The two proteins are given first, each numbered from 1 along its chain.

Target, a lysozyme inhibitor LprI family protein from an unclassified Microcoleus: MAQQLNCDRPQGDVEVRACIRLRYELADKRLNDVYKQLIAKLSKEEKALLSESQLGWIKVRDNTCEFEVYRNRGGTGYQGFLNECLERMTKQRTAELEKYFKER

Starting binder, an 85-residue minibinder: QRVAGLSRSQLAFLIRNAEIYAELDDDEAAARVYADVFEAVQEAAEEGGEPSSILDDAADLLEGYPEPLQRRVMELVREALRRSQ

This is the structural model for those sequences.
């Protein structure tokens, strides 16, 4: 029986972890949408700078979150902790890009 | 200071960025992103990245994209790897 994931009331650890992953995936989609909107408003030179900035930021996010959760490697909670860190940093970056978008 | 090597997430971003510019019908910006893919792959290879691993990552990340984009990116990746030899 196929059941849709309900993140208002996740049932058990498997659904909790799936919901945490979904939150990160939604945050990542939002970031990509904001980046696309911002890019459409930028000059050629600004696009190049933002693209380089985003490329570097991805490395910072991924390494920072790996560092944060490193001692949890091999445990059942590891992916949940990792996705929570990724969601947090991704939302912070989205807010920064939204500010740039509004100022233009 | 730039971190050595091209991560899989960074390559995924460059591919999405190329698709974004194609969707915005901005051919000049898309061409710039393709140049960024070329340069990033070339740097990774010059810093000792395994060519077979870079090719495999690119192929995996391109799955599901329009075939013209897949072909263009794989061509650029192969050319960058060839020139770094």
């Amino acid at each position: 029986m196929a059941q849709q994931l309900n993140c208002d009331r996740p049932q058990g650890d498997v659904e909790v972890r799936a919901c945490i992953r979904l939150r990160y995936e939604l945050a990542d989609k939002r970031l990509n949408d904001v980046y696309k909107q911002l890019i459409a408003k930028l000059s050629k030179e600004e696009k190049a700078l933002l693209s380089e900035s985003q490329l570097g930021w991805i490395k910072v996010r991924d390494n920072t979150c790996e560092f944060e959760v490193y001692r949890n490697r091999g445990g059942t909670g590891y992916q949940g902790f990792l996705n929570e860190c990724l969601e947090r940093m991704t939302k912070q970056r989205t807010a920064e890009l939204e500010k740039y978008f509004k100022e233009r | 200071q730039r971190v050595a090597g091209l991560s899989r997430s960074q390559l995924a971003f460059l591919i999405r960025n190329a698709e974004i510019y194609a969707e915005l019908d901005d051919d000049e910006a898309a061409a710039r992103v393709y140049a960024d893919v070329f340069e990033a792959v070339q740097e990774a290879a010059e810093e000792g990245g395994e060519p077979s691993s870079i090719l495999d990552d690119a192929a995996d990340l391109l799955e599901g994209y329009p075939e013209p984009l897949q072909r263009r990116v794989m061509e650029l990746v192969r050319e960058a790897l060839r020139r770094s030899q």

The target sequence may be one domain of a larger protein. The site was a helical surface with a mixed character. Target residues Tyr35, Ile39, Ala40, Leu55 and Ile58 offered nonpolar surface, while Lys36, Lys44, Lys47 and Lys59 surrounded it with positive charge. Glu52 and Asp62 added negative charge.

The binder met this surface mostly with its first helix. Phe13 packed on target Tyr35, Gln54, Leu55 and Ile58, Ile20 on Tyr35 and Lys36, and Leu24 on Ala40. Asn17 hydrogen-bonded to Tyr35 and Ser51. Glu23 formed a salt bridge with Lys36. Further along, Asp26 in a loop paired with Lys47, and Glu28 at the start of helix 2 paired with Lys44.

Both the structures and the binding outcomes described here were computed from models of the two proteins together; none was measured. Each mutant was compared with the current lead, the best design so far, and replaced it only if predicted to bind better.

### Mutant 1: R2K/Q10R/F13N

By the model's reckoning, the R2K/Q10R/F13N variant was a far weaker binder than the starting design, which stayed the current lead. Arg2, in the loop before helix 1, had no steady target contact. Gln10 and Phe13, both on helix 1, did: Gln10 hydrogen-bonded to the backbone of target Leu55 and packed on Leu55, Ile58 and Lys59, beside the Phe13 contacts. The mutant's modelled complex was too uncertain to show what replaced them. Losing the phenylalanine ring and placing positive charge near Lys59 may both have hurt, but the three mutations were not separated.

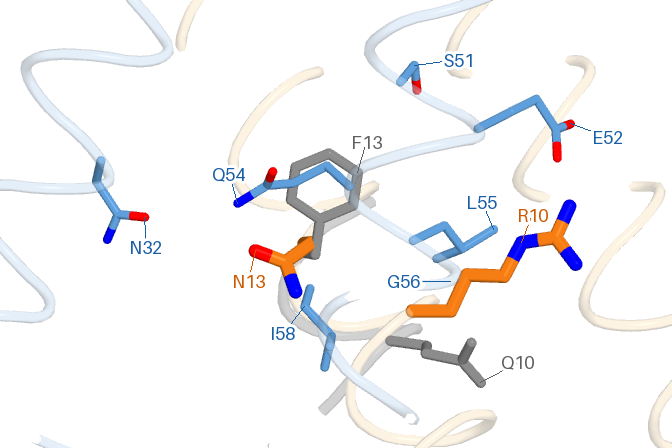
Close-up of Q10R and F13N laid onto the earlier design's pose, with the old side chains gray, the new ones orange and target residues including Leu55 and Ile58 blue. The close-ups each come from a single predicted structure, whose polar contacts are dashed; a bond that most other predictions lack is treated as absent in the text.

### Mutant 2: Y21F

Y21F binding outlook: likely neutral, about level with the current lead, which was kept. Tyr21 sat on helix 1 and packed on target Ile39 and Lys47. Phe21 kept both contacts in the model. The two side chains share an aromatic ring and differ by one hydroxyl, so the ring probably supplied most of what mattered here.

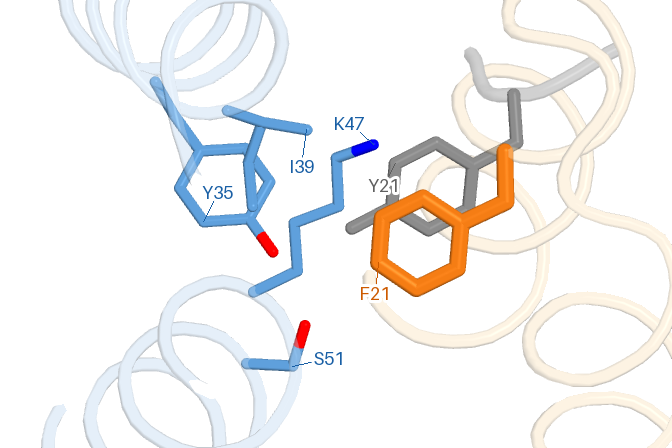
Close-up of Y21F with target residues Tyr35, Ile39, Lys47 and Ser51.

### Mutant 3: I20D

Tagged I20D, the binder was predicted to bind the target much less readily, and the current lead was unchanged. Ile20, one position before Tyr21 on helix 1, had packed on target Tyr35 and Lys36. No reliable placement emerged for Asp20. Aspartate is smaller than isoleucine and charged, so it was probably a poor replacement for nonpolar packing against Tyr35, even with a lysine nearby.

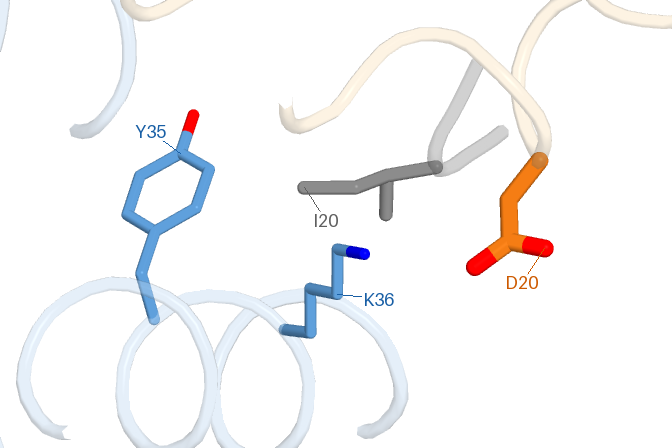
Close-up of I20D with target residues Tyr35 and Lys36.

### Mutant 4: D36T

By the model's reckoning, the D36T variant was about as good a binder as the current lead, and it was not carried forward. Asp36 lay on helix 2 and made no steady contact with the target; neither did Thr36. Exchanging a charged side chain for a small, uncharged polar one left the modelled interface essentially as it was, which fits the flat prediction.

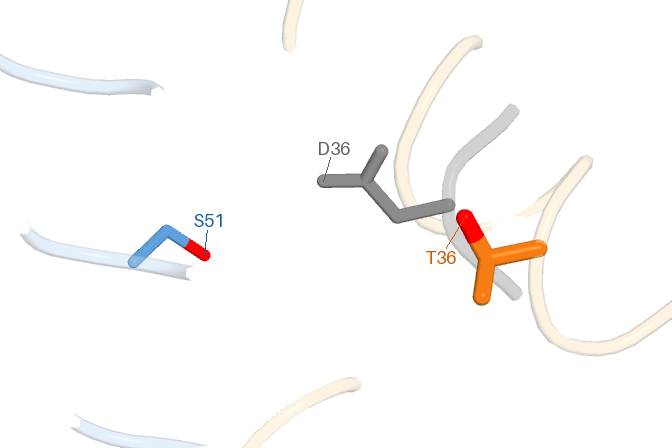
Close-up of D36T with target residue Ser51.

### Mutant 5: F13H

F13H binding outlook: likely negative, a plain loss, so the current lead stayed. Phe13 had packed on target Tyr35, Gln54, Leu55 and Ile58 from the middle of helix 1. With His13 the model could not place the interface with confidence, and the new contacts remained unknown. Histidine is also aromatic but more polar, which probably suited this largely nonpolar patch less well.

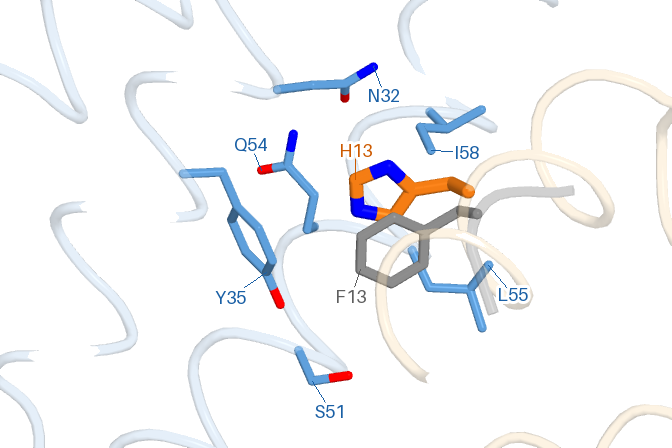
Close-up of F13H with target residues including Tyr35, Gln54, Leu55 and Ile58.

### Mutant 6: Q10E

Tagged Q10E, the binder was predicted to bind the target more readily, and this mutant became the current lead. Gln10 had hydrogen-bonded to the backbone of target Leu55 and packed on Leu55, Ile58 and Lys59. Glu10 kept packing on Leu55 and Lys59 but lost the hydrogen bond and the Ile58 contact. On contacts alone that looks like a loss. The likely compensation was charge, since glutamate is negative and Lys59 positive, although no salt bridge appeared in this model.

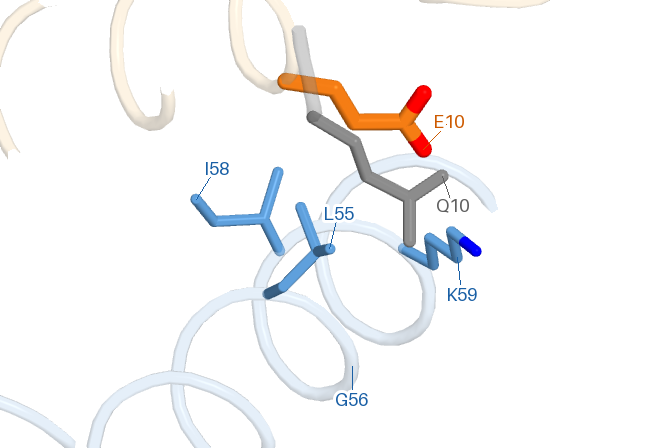
Close-up of Q10E with target residues Leu55, Gly56, Ile58 and Lys59.

### Mutant 7: Q1F/I20V/E23D

By the model's reckoning, the Q1F/I20V/E23D variant was a far weaker binder than the current lead, which was retained. Gln1, at the start of the chain, had no steady contact. Ile20 packed on target Tyr35, Lys36 and Ile39, and Glu23, one helical turn later, held a salt bridge with Lys36. The mutant gave no dependable picture of its contacts. Valine and aspartate keep the character of the side chains they replaced but are shorter, so reduced reach is a plausible cause. The trial cannot say which mutation did the damage.

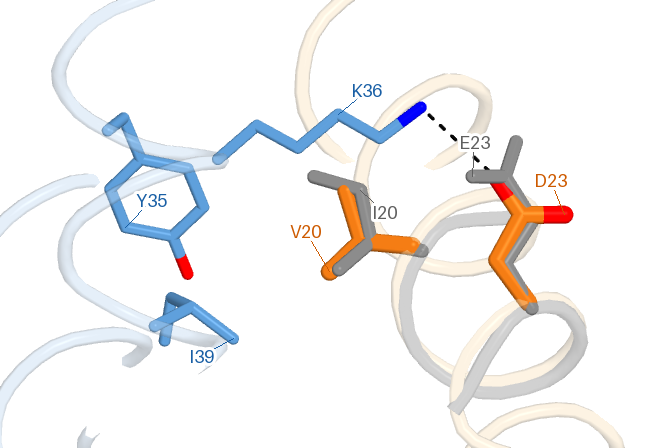
Close-up of I20V and E23D with target residues Tyr35, Lys36 and Ile39.

### Mutant 8: L24Q

L24Q binding outlook: likely negative, again a plain loss, and the current lead held. Leu24, near the end of helix 1, packed on target Ala40, and Gln24 still did so in the model. The contact survived but its chemistry changed: a polar amide probably gains less than a nonpolar leucine from lying against an alanine.

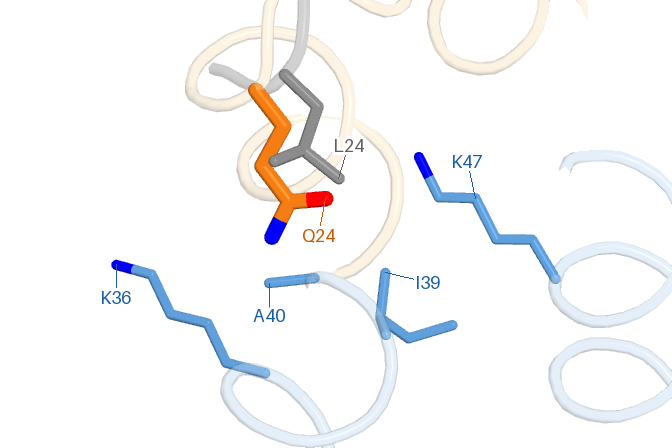
Close-up of L24Q with target residues Lys36, Ile39, Ala40 and Lys47.

### Mutant 9: E10K/I20Q/L24M

Tagged E10K/I20Q/L24M, the binder was predicted to bind the target much less readily, so the current lead did not change. All three positions were on helix 1 and all touched the target: Glu10 at Leu55 and Lys59, Ile20 at Tyr35, Lys36 and Ile39, and Leu24 at Ala40. None of the replacements could be placed reliably. E10K set a positive side chain near Lys59, where repulsion would be expected, but the shares of the three mutations remain unknown.

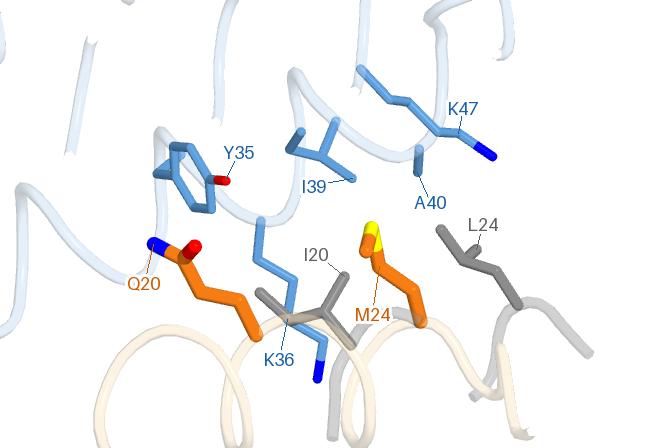
Close-up of I20Q and L24M laid onto the earlier design's pose, with target residues Tyr35, Lys36, Ile39, Ala40 and Lys47.

### Mutant 10: N17Q/Y21K/E23D

By the model's reckoning, the N17Q/Y21K/E23D variant was a far weaker binder than the current lead, which remained in place. Asn17, on helix 1, hydrogen-bonded to target Tyr35 and Ser51 and packed on Tyr35. Tyr21 packed on Lys47, and Glu23 paired with Lys36. The mutant's interface could not be modelled with confidence. Y21K exchanged an aromatic ring for a positive charge beside Lys47, a likely source of repulsion, though the other two mutations may have contributed.

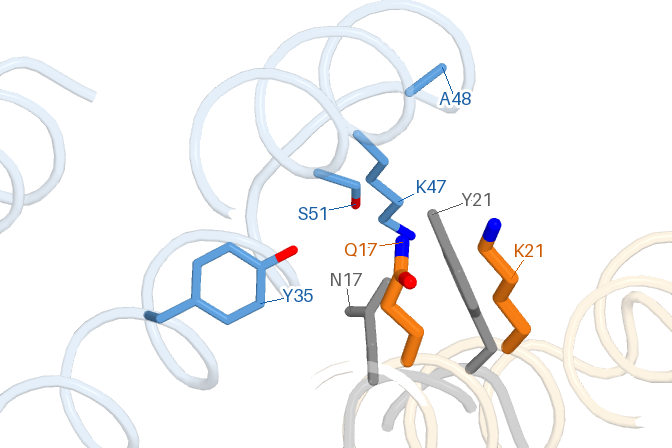
Close-up of N17Q and Y21K with target residues Tyr35, Lys47, Ala48 and Ser51.

### Mutant 11: E28D/R32A/V37L

E28D/R32A/V37L binding outlook: likely positive, and this mutant became the current lead. All three positions were on helix 2, and none had a steady contact in the lead's model just before the change. Asp28 now packed on target Lys44 and formed a salt bridge with it. Ala32 and Leu37 still made no steady contact, while Phe13 gained packing on Ser51. R32A also removed a positive charge that had sat close to Lys44 in the starting design, which may have helped. The gain belongs to the set, not to any one mutation.

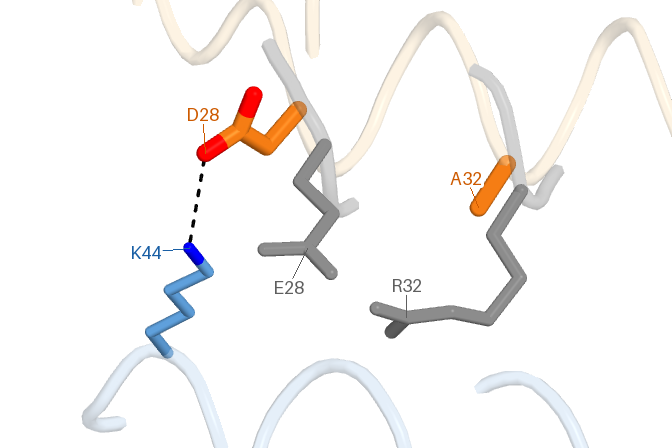
Close-up of E28D and R32A, with the old binder laid onto the new pose, beside target residue Lys44.

### Mutant 12: E10N/N17K/I20V

Tagged E10N/N17K/I20V, the binder was predicted to bind the target much less readily, and the current lead was kept. These helix 1 positions covered a stretch of the site: Glu10 on Leu55 and Lys59, Asn17 on Tyr35 and Ser51, and Ile20 on Tyr35, Lys36 and Ile39. The replacements had no trustworthy modelled contacts. E10N gave up the negative charge near Lys59, one plausible cost among three that were not separated.

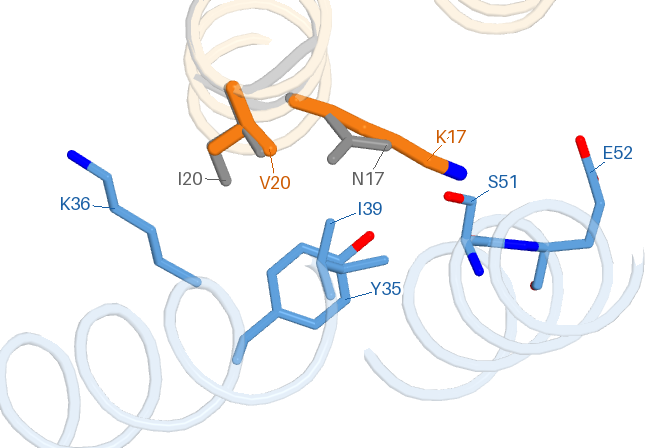
Close-up of N17K and I20V laid onto the earlier design's pose, with target residues Tyr35, Lys36, Ile39, Ser51 and Glu52.

### Mutant 13: S9N/N17R/L24F

By the model's reckoning, the S9N/N17R/L24F variant was a far weaker binder than the current lead, which was unchanged. Ser9, early in helix 1, made only slight contact with target Tyr24, Ile58, Arg61 and Asp62. Asn17 and Leu24 had firmer roles, at Tyr35 and Ser51 and at Ala40 respectively. The new interface was not resolved with confidence. Arginine is much larger than asparagine and charged, so it may have fitted poorly at position 17, but the combination leaves this unproven.

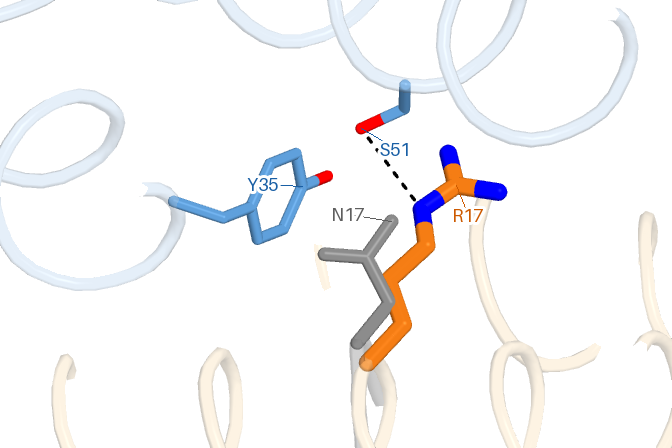
Close-up of N17R with target residues Tyr35 and Ser51.

### Mutant 14: D36R

D36R binding outlook: likely negative, a plain loss, so the current lead stayed. Asp36, on helix 2, now lay close to target Glu52, a pairing of like charges. Arg36 turned it into a salt bridge, which by itself should look favorable. Elsewhere, however, Glu10 lost packing on Lys59, Arg16 lost a hydrogen bond to Asn32, and Tyr21 lost one to Ser51. Perhaps those losses outweighed the new pairing; the contacts do not settle it.

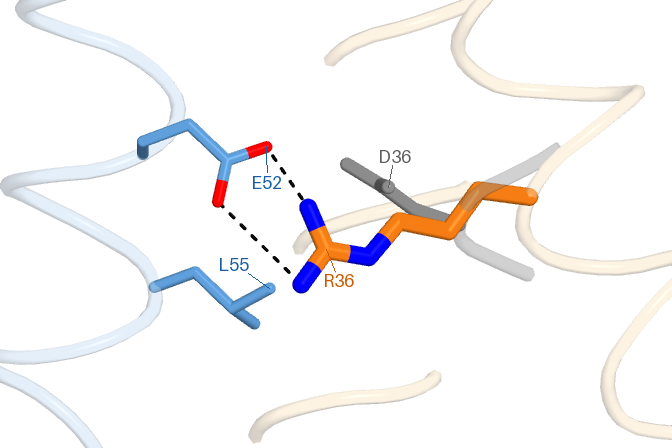
Close-up of D36R with target residues Glu52 and Leu55.

### Mutant 15: A29N

Tagged A29N, the binder was predicted to bind the target far more readily, and this mutant became the current lead. Ala29, near the start of helix 2, had no steady contact. Asn29 hydrogen-bonded to the backbone of target Lys44. Nearby, Asp26 moved its salt bridge from Lys47 to Lys44, and Asp28 lost its packing on Lys44. With only one mutation made, the gain can be assigned to it. The likely reason is that asparagine's polar side chain could form a hydrogen bond that alanine's could not.

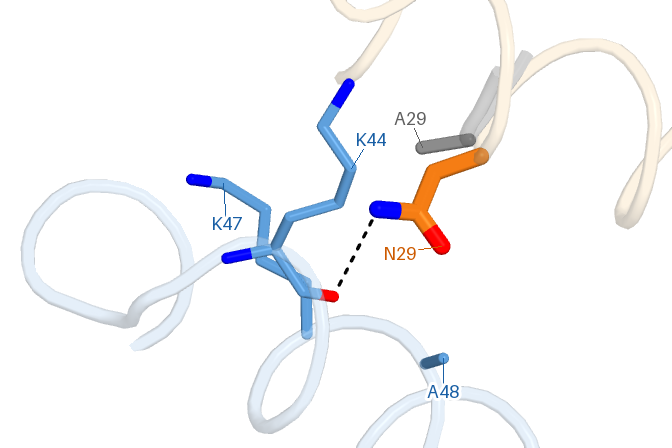
Close-up of A29N with target residues Lys44, Lys47 and Ala48.

### Mutant 16: S7T

By the model's reckoning, the S7T variant was about as good a binder as the current lead, and it was not carried forward. Ser7, in the loop before helix 1, hydrogen-bonded to target Asp62, and Thr7 did the same. Both side chains carry a hydroxyl, so the extra methyl group of threonine probably made little difference.

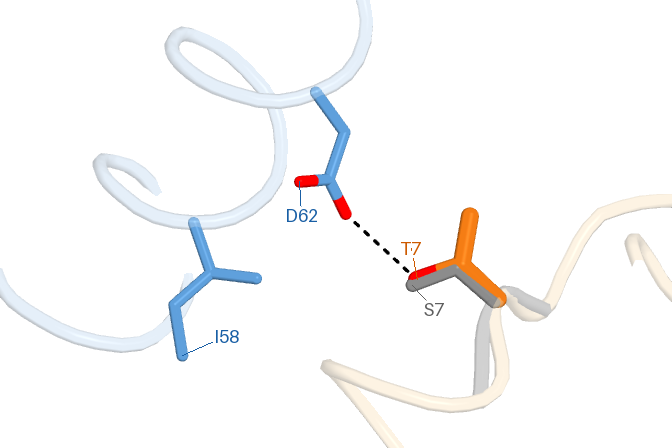
Close-up of S7T with target residues Ile58 and Asp62.

### Mutant 17: S7T/L24Q/D36R

S7T/L24Q/D36R binding outlook: likely strongly negative, and the current lead held. Thr7 now made only slight contact with target Asp62. Gln24 exchanged packing on Ala40 for a hydrogen bond to Lys47. Arg36 replaced a like-charge approach to Glu52, and packing on Leu55, with a salt bridge to Glu52. Glu10 gained a salt bridge with Lys59, while Asp26 switched from Lys44 back to Lys47. Several new polar contacts thus accompanied a much poorer prediction. Loss of leucine's nonpolar packing may be part of the reason, but the contacts do not explain the size of the drop.

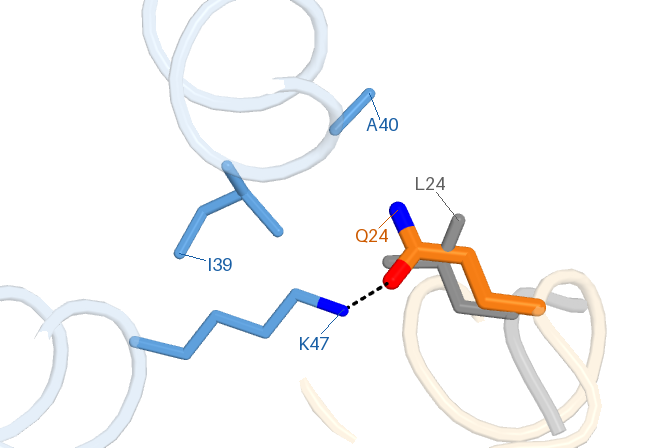
Close-up of L24Q with target residues Ile39, Ala40 and Lys47.

### Mutant 18: D36R/A40L/D57L

Tagged D36R/A40L/D57L, the binder was predicted to bind the target more readily, and this mutant became the current lead. Arg36 again formed a salt bridge with target Glu52 in place of the like-charge approach and the packing on Leu55. Leu40, on helix 2, and Leu57, on helix 3, made no steady contact, like the residues they replaced. Glu10 gained a salt bridge with Lys59. The opposite-charge pairings probably helped, but the gain belongs to the three mutations together, and the contacts do not show what the leucines added.

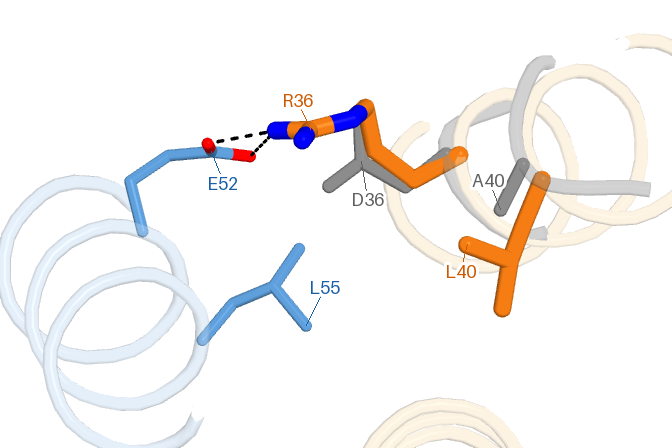
Close-up of D36R and A40L with target residues Glu52 and Leu55.

### The final design

The last mutant was the best design overall, predicted to bind far better than the starting binder, with a confidently modelled interface. It carried Q10E, E28D, A29N, R32A, D36R, V37L, A40L and D57L.

Final binder: QRVAGLSRSELAFLIRNAEIYAELDDDDNAAAVYARLFELVQEAAEEGGEPSSILDLAADLLEGYPEPLQRRVMELVREALRRSQ

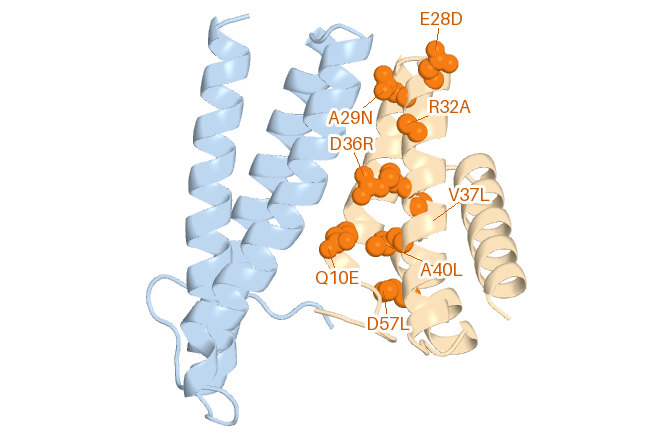
The whole final complex, with the target pale blue, the binder pale orange and the side chains that differ from the start shown as orange spheres.

### What this target wants from a binder

The predictions favor a nonpolar spine along helix 1. Phe13 should stay a large nonpolar aromatic over target Tyr35, Leu55 and Ile58; histidine alone was predicted to be worse. Ile20 is best kept, since aspartate alone was strongly disfavored, and valine and glutamine appeared only in failing combinations. Leu24 suits the patch at Ala40 better than glutamine does. Methionine and phenylalanine there were never tested alone.

At position 21 an aromatic ring is favored. Phenylalanine matched tyrosine in the starting design, but the final model also gave Tyr21 hydrogen bonds to Ser51 and the backbone of Lys47, so that equivalence may not carry over. Asn17 is worth preserving for its contacts with Tyr35 and Ser51, although every replacement came with other mutations.

Around this spine, the predictions favor negative side chains facing the target's lysines: Glu10 toward Lys59, Glu23 toward Lys36, and Asp26 and Asp28 toward Lys44. Only Q10E was isolated as a gain. Asn29, also tested alone, gave a large predicted improvement with its hydrogen bond to the backbone of Lys44.

Position 36 calls for caution. Arginine can pair with Glu52, yet it was predicted to hurt alone and to help only alongside A40L and D57L, in a later lead. A new salt bridge is therefore no guarantee of a better binder. The choices to avoid are positive charge beside the lysines and polar or charged replacements in the nonpolar spine.